# Side-chain preferences at an antibody interface with RsfS

The surface covered by the binder on the ribosomal silencing factor RsfS from *Microthrix* had three parts: a loop rich in valine and methionine, a β-sheet face with hydrophobic and acidic side chains, and a helical region bearing tyrosines, leucines and arginines. The binder was an antibody Fv.

Target sequence: MTLETDELTNLDVDTVALARAASFAADAKDGAAIEVLDVSGVQVMCDVFVLVSGRTERQVKAIADEVEAVVRERTGRTPQSVEGRDSLRWVLLDYGDVIVHAFVEEDRGYYRLERLYGDVPRLQWQ

Starting Fv: VH: QVQLVQSGAEVKKPGSSVKVSCKASGGIFDYAFYHWVRQAPGQGLEWIGRIIPFRDITNYNQKFKGRATITADKSTSTAYMELSSLRSEDTAVYYCARSDILSIYYFQYWGQGTLVTVSS VL: QIQLTQSPSSLSASVGDRVTITCSASSSVSLIYWYQQKPGKAPKAWIYYTDELESGVPSRFSGSGSGTDYTLTISSLQPEDFATYYCQQLSNFTFTFGGGTKVEIK

Binder residues carry the prefix H: for the heavy chain or L: for the light chain, and unprefixed residues belong to the target. Numbering is sequential along each chain and follows no antibody scheme.

At the start, the heavy chain lay across the loop and sheet and reached the helical region through CDR-H3, while the light chain met the loop and the stretch from Tyr111 to Leu116. Each step introduced one mutation into the parent, meaning the best design up to that point. All structures and outcomes were computed predictions, and none was measured in a laboratory.

## 1. H:p.Ser103Thr

The H:p.Ser103Thr variant was predicted to bind about as strongly as the parent. In CDR-H3, H:Ser103 only grazed Tyr111 and Leu116, and threonine made a similarly marginal contact with Leu116. The added methyl group apparently had little to engage, and the loss of a hydrogen bond from H:Gln108 to Tyr110 carried no evident cost. Serine was retained.

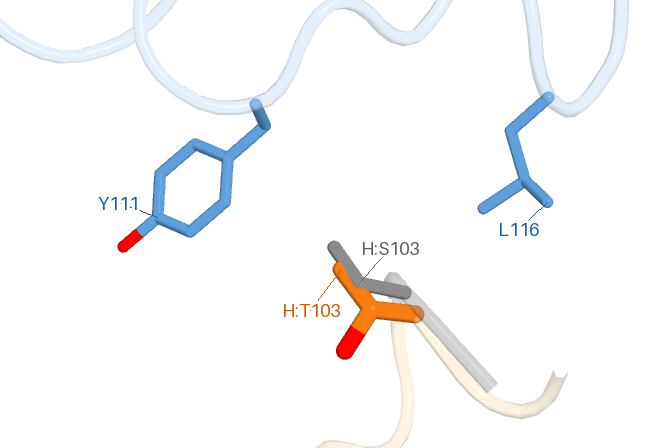
H:p.Ser103Thr beside Tyr111 and Leu116, with the old side chain in gray, the new one in orange and target residues in blue. Each close-up shows one of several predicted models, with close polar atoms joined by dashes; some don't hold up in repeat predictions, and the text doesn't count them.

## 2. H:p.Tyr31Glu

When H:p.Tyr31Glu was introduced, predicted binding declined sharply. H:Tyr31, in CDR-H1, had rested against Glu83, Leu92 and Asp94 on the sheet and formed a hydrogen bond with Asp94. The variant could not be placed reliably, so its contacts were unknown. Plausibly, glutamate both removed the ring's packing surface and brought negative charge to an acidic patch. The mutation was discarded.

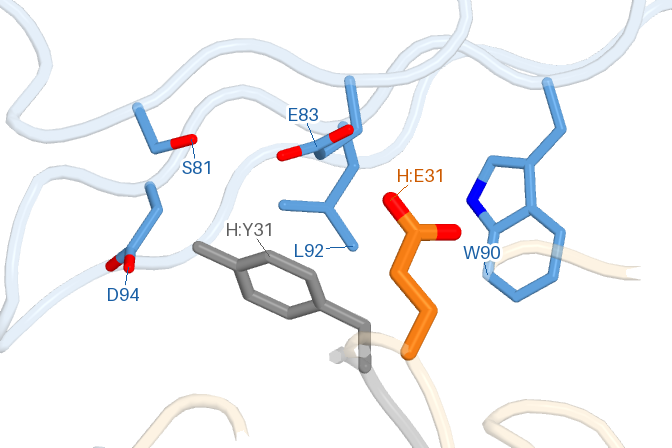
H:p.Tyr31Glu overlaid on the parent's pose, with Ser81, Glu83, Trp90, Leu92 and Asp94.

## 3. H:p.Leu102Val

The computed effect of H:p.Leu102Val on binding was essentially null. H:Leu102 of CDR-H3 sat among Phe49, Trp90, His101, Phe103 and Tyr111, with its backbone hydrogen-bonded to Tyr117. Valine gave up Phe49 and Phe103, gained Leu113 and preserved the rest. A shorter aliphatic side chain therefore seemed adequate for this largely aromatic pocket, although the parent kept its leucine.

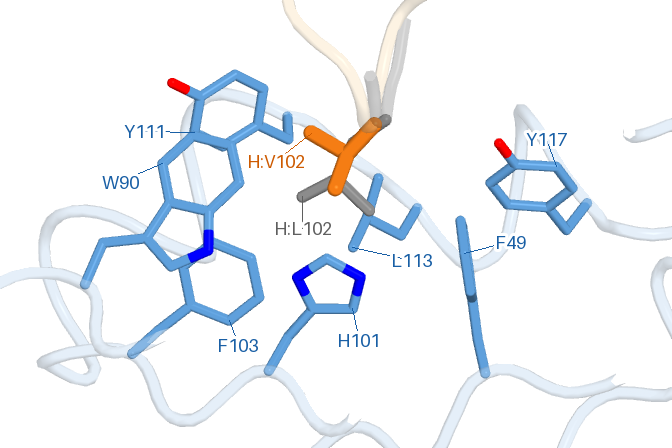
H:p.Leu102Val among Phe49, Trp90, His101, Phe103, Tyr111, Leu113 and Tyr117.

## 4. H:p.Leu102Asn

With H:p.Leu102Asn, the complex was expected to be far less stable. No dependable pose emerged to show what became of the leucine's contacts. Asparagine is close to leucine in size, and the smaller valine had been tolerated, so polarity was the likely cause: burying an amide is costly unless new hydrogen bonds replace those it made with water. Leucine stayed.

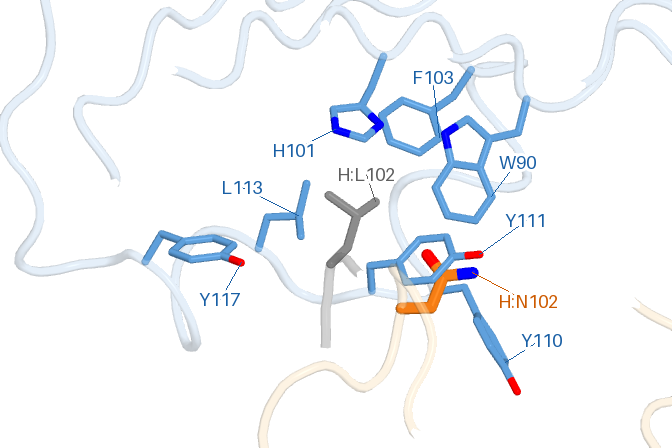
H:p.Leu102Asn overlaid on the parent's pose, with Trp90, His101, Phe103, Tyr111 and Tyr117.

## 5. H:p.Phe33Tyr

The H:p.Phe33Tyr variant was predicted to bind more strongly. The CDR-H1 phenylalanine had leaned on Met45, whereas tyrosine lay against Val44 and formed hydrogen bonds with Gln43 and the Val44 backbone. H:Tyr31 also gained contact with Met45. The hydroxyl probably helped by pairing with polar groups on an otherwise hydrophobic loop. This variant became the parent.

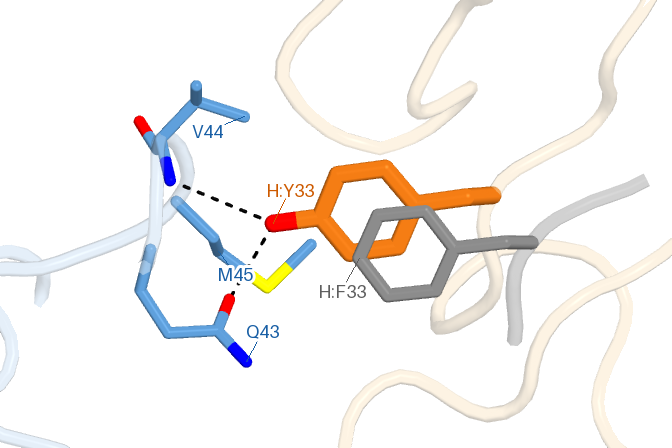
H:p.Phe33Tyr beside Gln43, Val44 and Met45.

## 6. H:p.Ile28Leu

When H:p.Ile28Leu was introduced, modelled binding held steady. Both isomers packed against Glu83 from CDR-H1, which suggested that the position of the branch mattered little. Some contacts elsewhere lapsed without evident penalty, including the hydrogen bond from H:Tyr33 to the Val44 backbone, so that bond was unlikely to explain the previous gain alone. Isoleucine was retained.

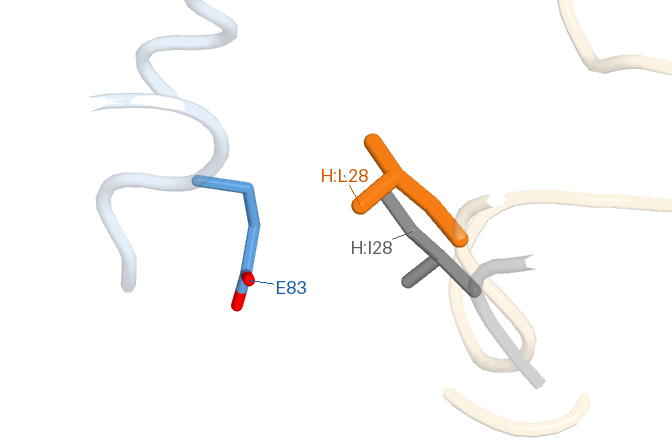
H:p.Ile28Leu next to Glu83.

## 7. H:p.Tyr31Arg

The predicted effect of H:p.Tyr31Arg on binding was strongly unfavorable. The tyrosine now covered Met45 as well as Glu83, Leu92 and Asp94, and still donated its hydrogen bond to Asp94. Arginine might have complemented the acidic residues, yet the variant had no reliable placement. Since both charges had fared badly, the site appeared to depend on the tyrosine's flat ring, perhaps together with its hydroxyl. The parent was unchanged.

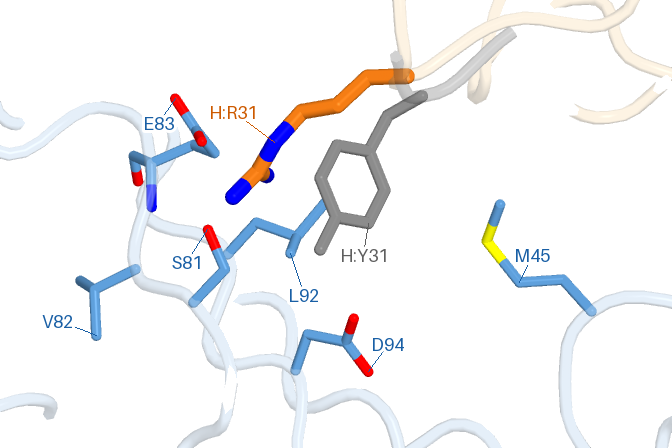
H:p.Tyr31Arg overlaid on the parent's pose, with Met45, Ser81, Glu83, Leu92 and Asp94.

## 8. L:p.Leu90Tyr

Once the binder acquired L:p.Leu90Tyr, the modelled complex was more stable. L:Leu90, in CDR-L3, had made no consistent contact with the target. The longer tyrosine reached Val42, packing against it and forming a hydrogen bond with its backbone. This new hold on the loop seemed to outweigh losses elsewhere, among them the contact of H:Ile57 with Val44. The mutation was carried forward.

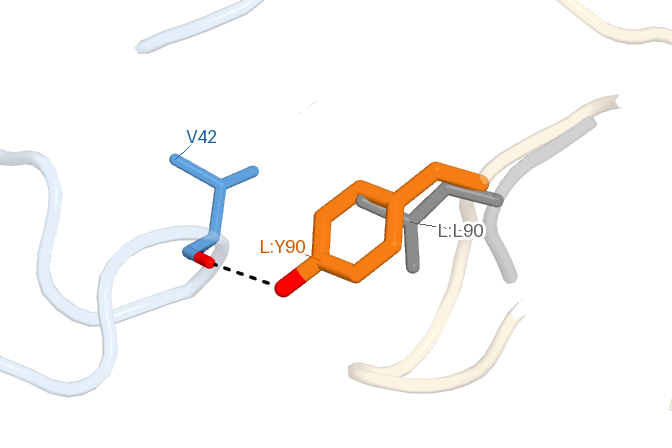
L:p.Leu90Tyr next to Val42.

## 9. H:p.Tyr105Asp

The H:p.Tyr105Asp variant was expected to bind about as strongly as the parent. The CDR-H3 tyrosine had touched Val42, Leu116 and Tyr117, while aspartate reached only Leu116. Elsewhere, L:Tyr49 gained packing against Arg115 and L:Tyr90 lost its packing against Val42. The ring at H:105 apparently gave little net benefit despite its broad contact, but the parent was not replaced.

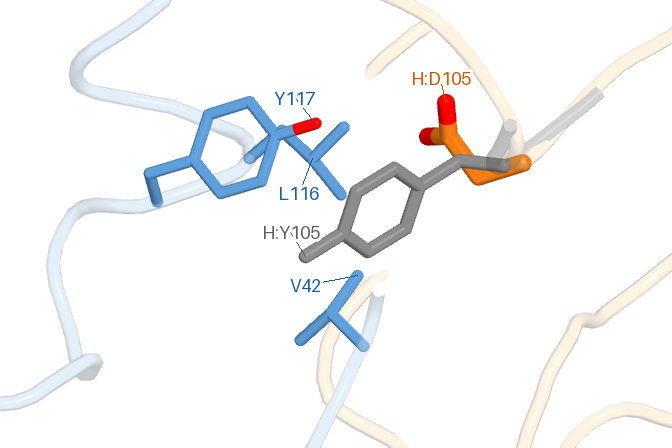
H:p.Tyr105Asp with Val42, Leu116 and Tyr117.

## 10. H:p.Leu102Lys

When H:p.Leu102Lys was introduced, computed binding fell steeply. Leucine had been nestled against Trp90, His101, Phe103 and Tyr111, and the lysine variant yielded no trustworthy arrangement of the complex. Together with the valine and asparagine results, this implied a pocket that accepted some change of size but poorly accommodated polar or charged groups. The mutation was discarded.

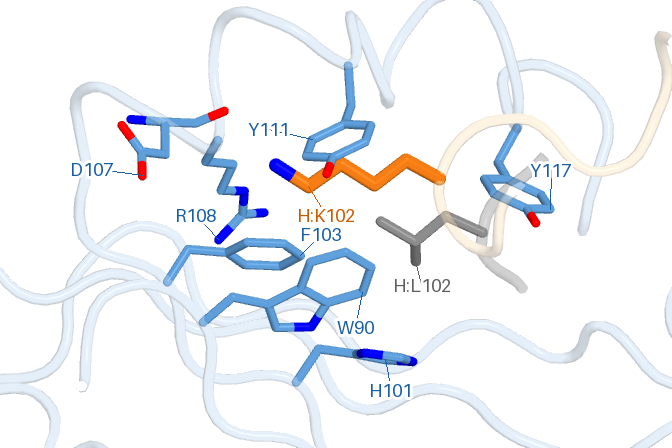
H:p.Leu102Lys overlaid on the parent's pose, with Trp90, His101, Phe103, Tyr111 and Tyr117.

## 11. H:p.Tyr105Thr

The computed effect of H:p.Tyr105Thr on binding was favorable. Like aspartate, threonine kept the contact with Leu116 and relinquished Val42 and Tyr117. This time, however, H:Leu102 gained packing against Leu113 and H:Ile104 against Val44. The benefit may thus have come from the way neighboring CDR-H3 residues settled, since threonine's own contacts did not explain it. This variant became the parent.

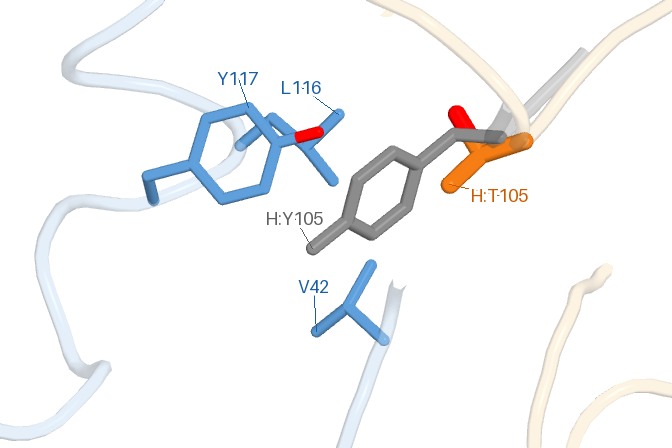
H:p.Tyr105Thr with Val42, Leu116 and Tyr117.

## 12. L:p.Tyr90Phe

With L:p.Tyr90Phe, the complex was predicted to be less stable. Removing the hydroxyl abolished the hydrogen bond to the Val42 backbone, and the remaining ring made no lasting contact. H:Ile104 also lost Val44, and L:Phe93 lost Gly41. As neither leucine nor phenylalanine had engaged the target from here, the hydroxyl was the probable source of tyrosine's advantage. Tyrosine was kept.

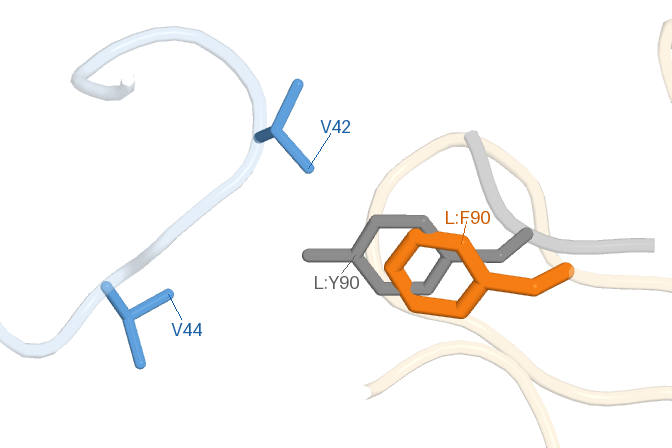
L:p.Tyr90Phe beside Val42 and Val44.

## 13. H:p.Thr105Phe

The H:p.Thr105Phe variant was predicted to bind about as strongly as the parent. Phenylalanine added Val42 and Tyr117 to threonine's contact with Leu116, while H:Leu102 regained Phe49 and H:Ile104 lost Val44. These changes may have offset one another. Because a large ring matched threonine, reduced bulk alone could not account for step 11. Threonine remained.

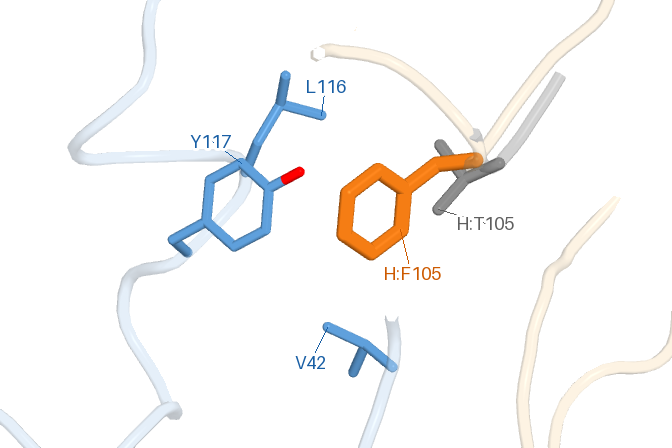
H:p.Thr105Phe with Val42, Leu116 and Tyr117.

## 14. L:p.Glu52Ser

When L:p.Glu52Ser was introduced, predicted binding held steady. In CDR-L2, salt bridges from L:Glu52 to Arg112 and Arg115 gave way to a hydrogen bond from serine to Arg112. Exposed salt bridges often contribute little net energy, and the adjacent L:Asp51 may have supplied enough countercharge. Glutamate was retained.

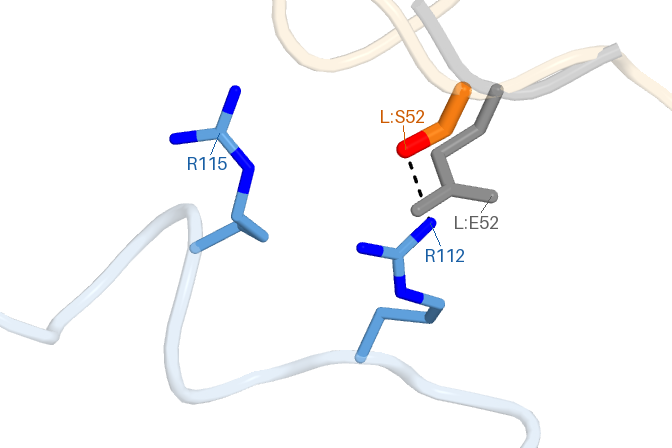
L:p.Glu52Ser beside Arg112 and Arg115.

## 15. L:p.Glu52Lys

The modelled effect of L:p.Glu52Lys on binding was strongly unfavorable. Lysine packed against Arg112, but it replaced the salt bridges with a positive charge close to Arg112 and Arg115. At the loop, H:Tyr33 lost Met45 and H:Ile52 lost Val44. Since serine had removed the negative charge without evident cost, repulsion was the likeliest explanation. The parent was unchanged.

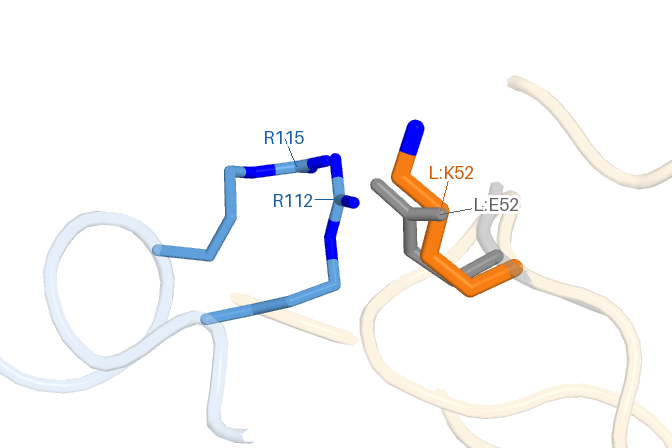
L:p.Glu52Lys beside Arg112 and Arg115.

## 16. L:p.Leu31Trp

Once the binder acquired L:p.Leu31Trp, the complex was expected to be less stable. L:Leu31 of CDR-L1 had rested on Leu116, whereas tryptophan lay against Arg115 and hydrogen-bonded to its backbone. Packing of H:Tyr33 against Met45 and of H:Ile104 against Val44 also disappeared. The bulky indole may have shifted the binder, costing more in hydrophobic fit than it returned in hydrogen bonding. Leucine stayed.

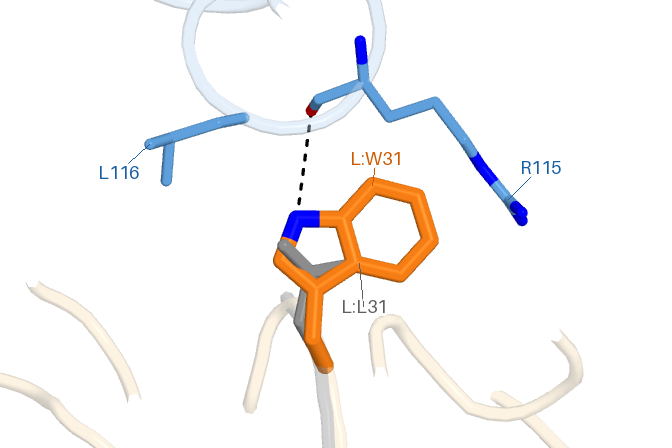
L:p.Leu31Trp with Arg115 and Leu116.

## 17. H:p.Phe54Val

The H:p.Phe54Val variant was predicted to bind more strongly. The CDR-H2 phenylalanine had packed against Met45, and valine merely brushed Met45 and Asp94, so its own contacts did not explain the gain. The smaller residue may have let the loop sit differently: H:Tyr33 exchanged packing against Met45 for a hydrogen bond to its backbone, and L:Tyr90 regained packing against Val42, although H:Ile52 lost Val44. The mutation was kept.

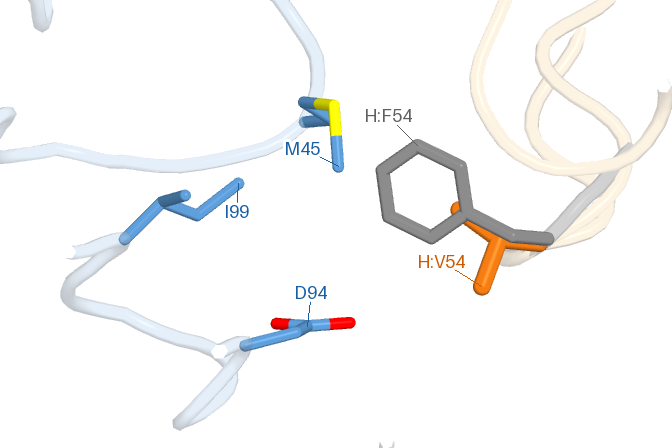
H:p.Phe54Val with Met45, Asp94 and Ile99.

## The resulting design and the target's preferences

The best design of the series combined H:p.Phe33Tyr, H:p.Phe54Val, H:p.Tyr105Thr and L:p.Leu90Tyr. Its interface was modelled with confidence, and it ranked far above the starting Fv in predicted binding.

Final Fv: VH: QVQLVQSGAEVKKPGSSVKVSCKASGGIFDYAYYHWVRQAPGQGLEWIGRIIPVRDITNYNQKFKGRATITADKSTSTAYMELSSLRSEDTAVYYCARSDILSITYFQYWGQGTLVTVSS VL: QIQLTQSPSSLSASVGDRVTITCSASSSVSLIYWYQQKPGKAPKAWIYYTDELESGVPSRFSGSGSGTDYTLTISSLQPEDFATYYCQQYSNFTFTFGGGTKVEIK

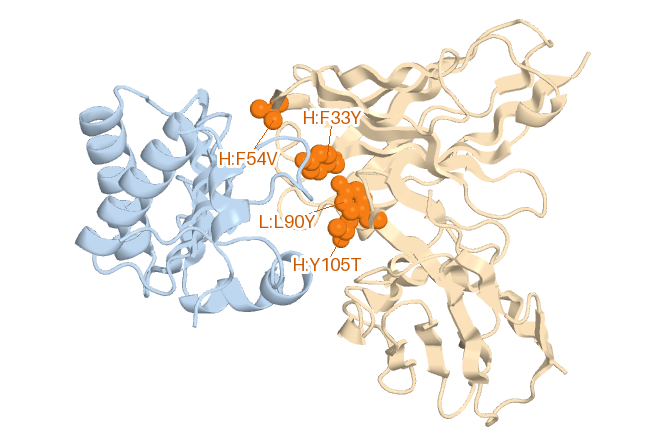
The whole final complex, with the target in pale blue, the binder in pale orange and the side chains that differ from the start as orange spheres.

On the sheet and its adjoining pocket, the predictions favored two anchors: tyrosine at H:31, spanning Glu83, Leu92 and Asp94, and leucine or valine at H:102, against Trp90, His101 and Tyr111. Along the Val42 to Met45 loop, they favored tyrosine over phenylalanine at both H:33 and L:90, where a hydroxyl could reach Gln43 or the backbone. Opposite Arg112 and Arg115, an acidic or small polar residue suited L:52. H:Arg55, H:Ile101, L:Tyr49 and L:Asp51 also contacted the target in both the starting and final designs, but were never varied.

Elsewhere, the predictions preferred valine to phenylalanine at H:54 and leucine to tryptophan at L:31. H:28 and H:103 accepted conservative changes, and H:105 was broadly tolerant, with threonine ahead of tyrosine and about level with phenylalanine. The choices they most clearly advised against were a charged residue at H:31, a polar or charged residue at H:102, and a positive charge at L:52.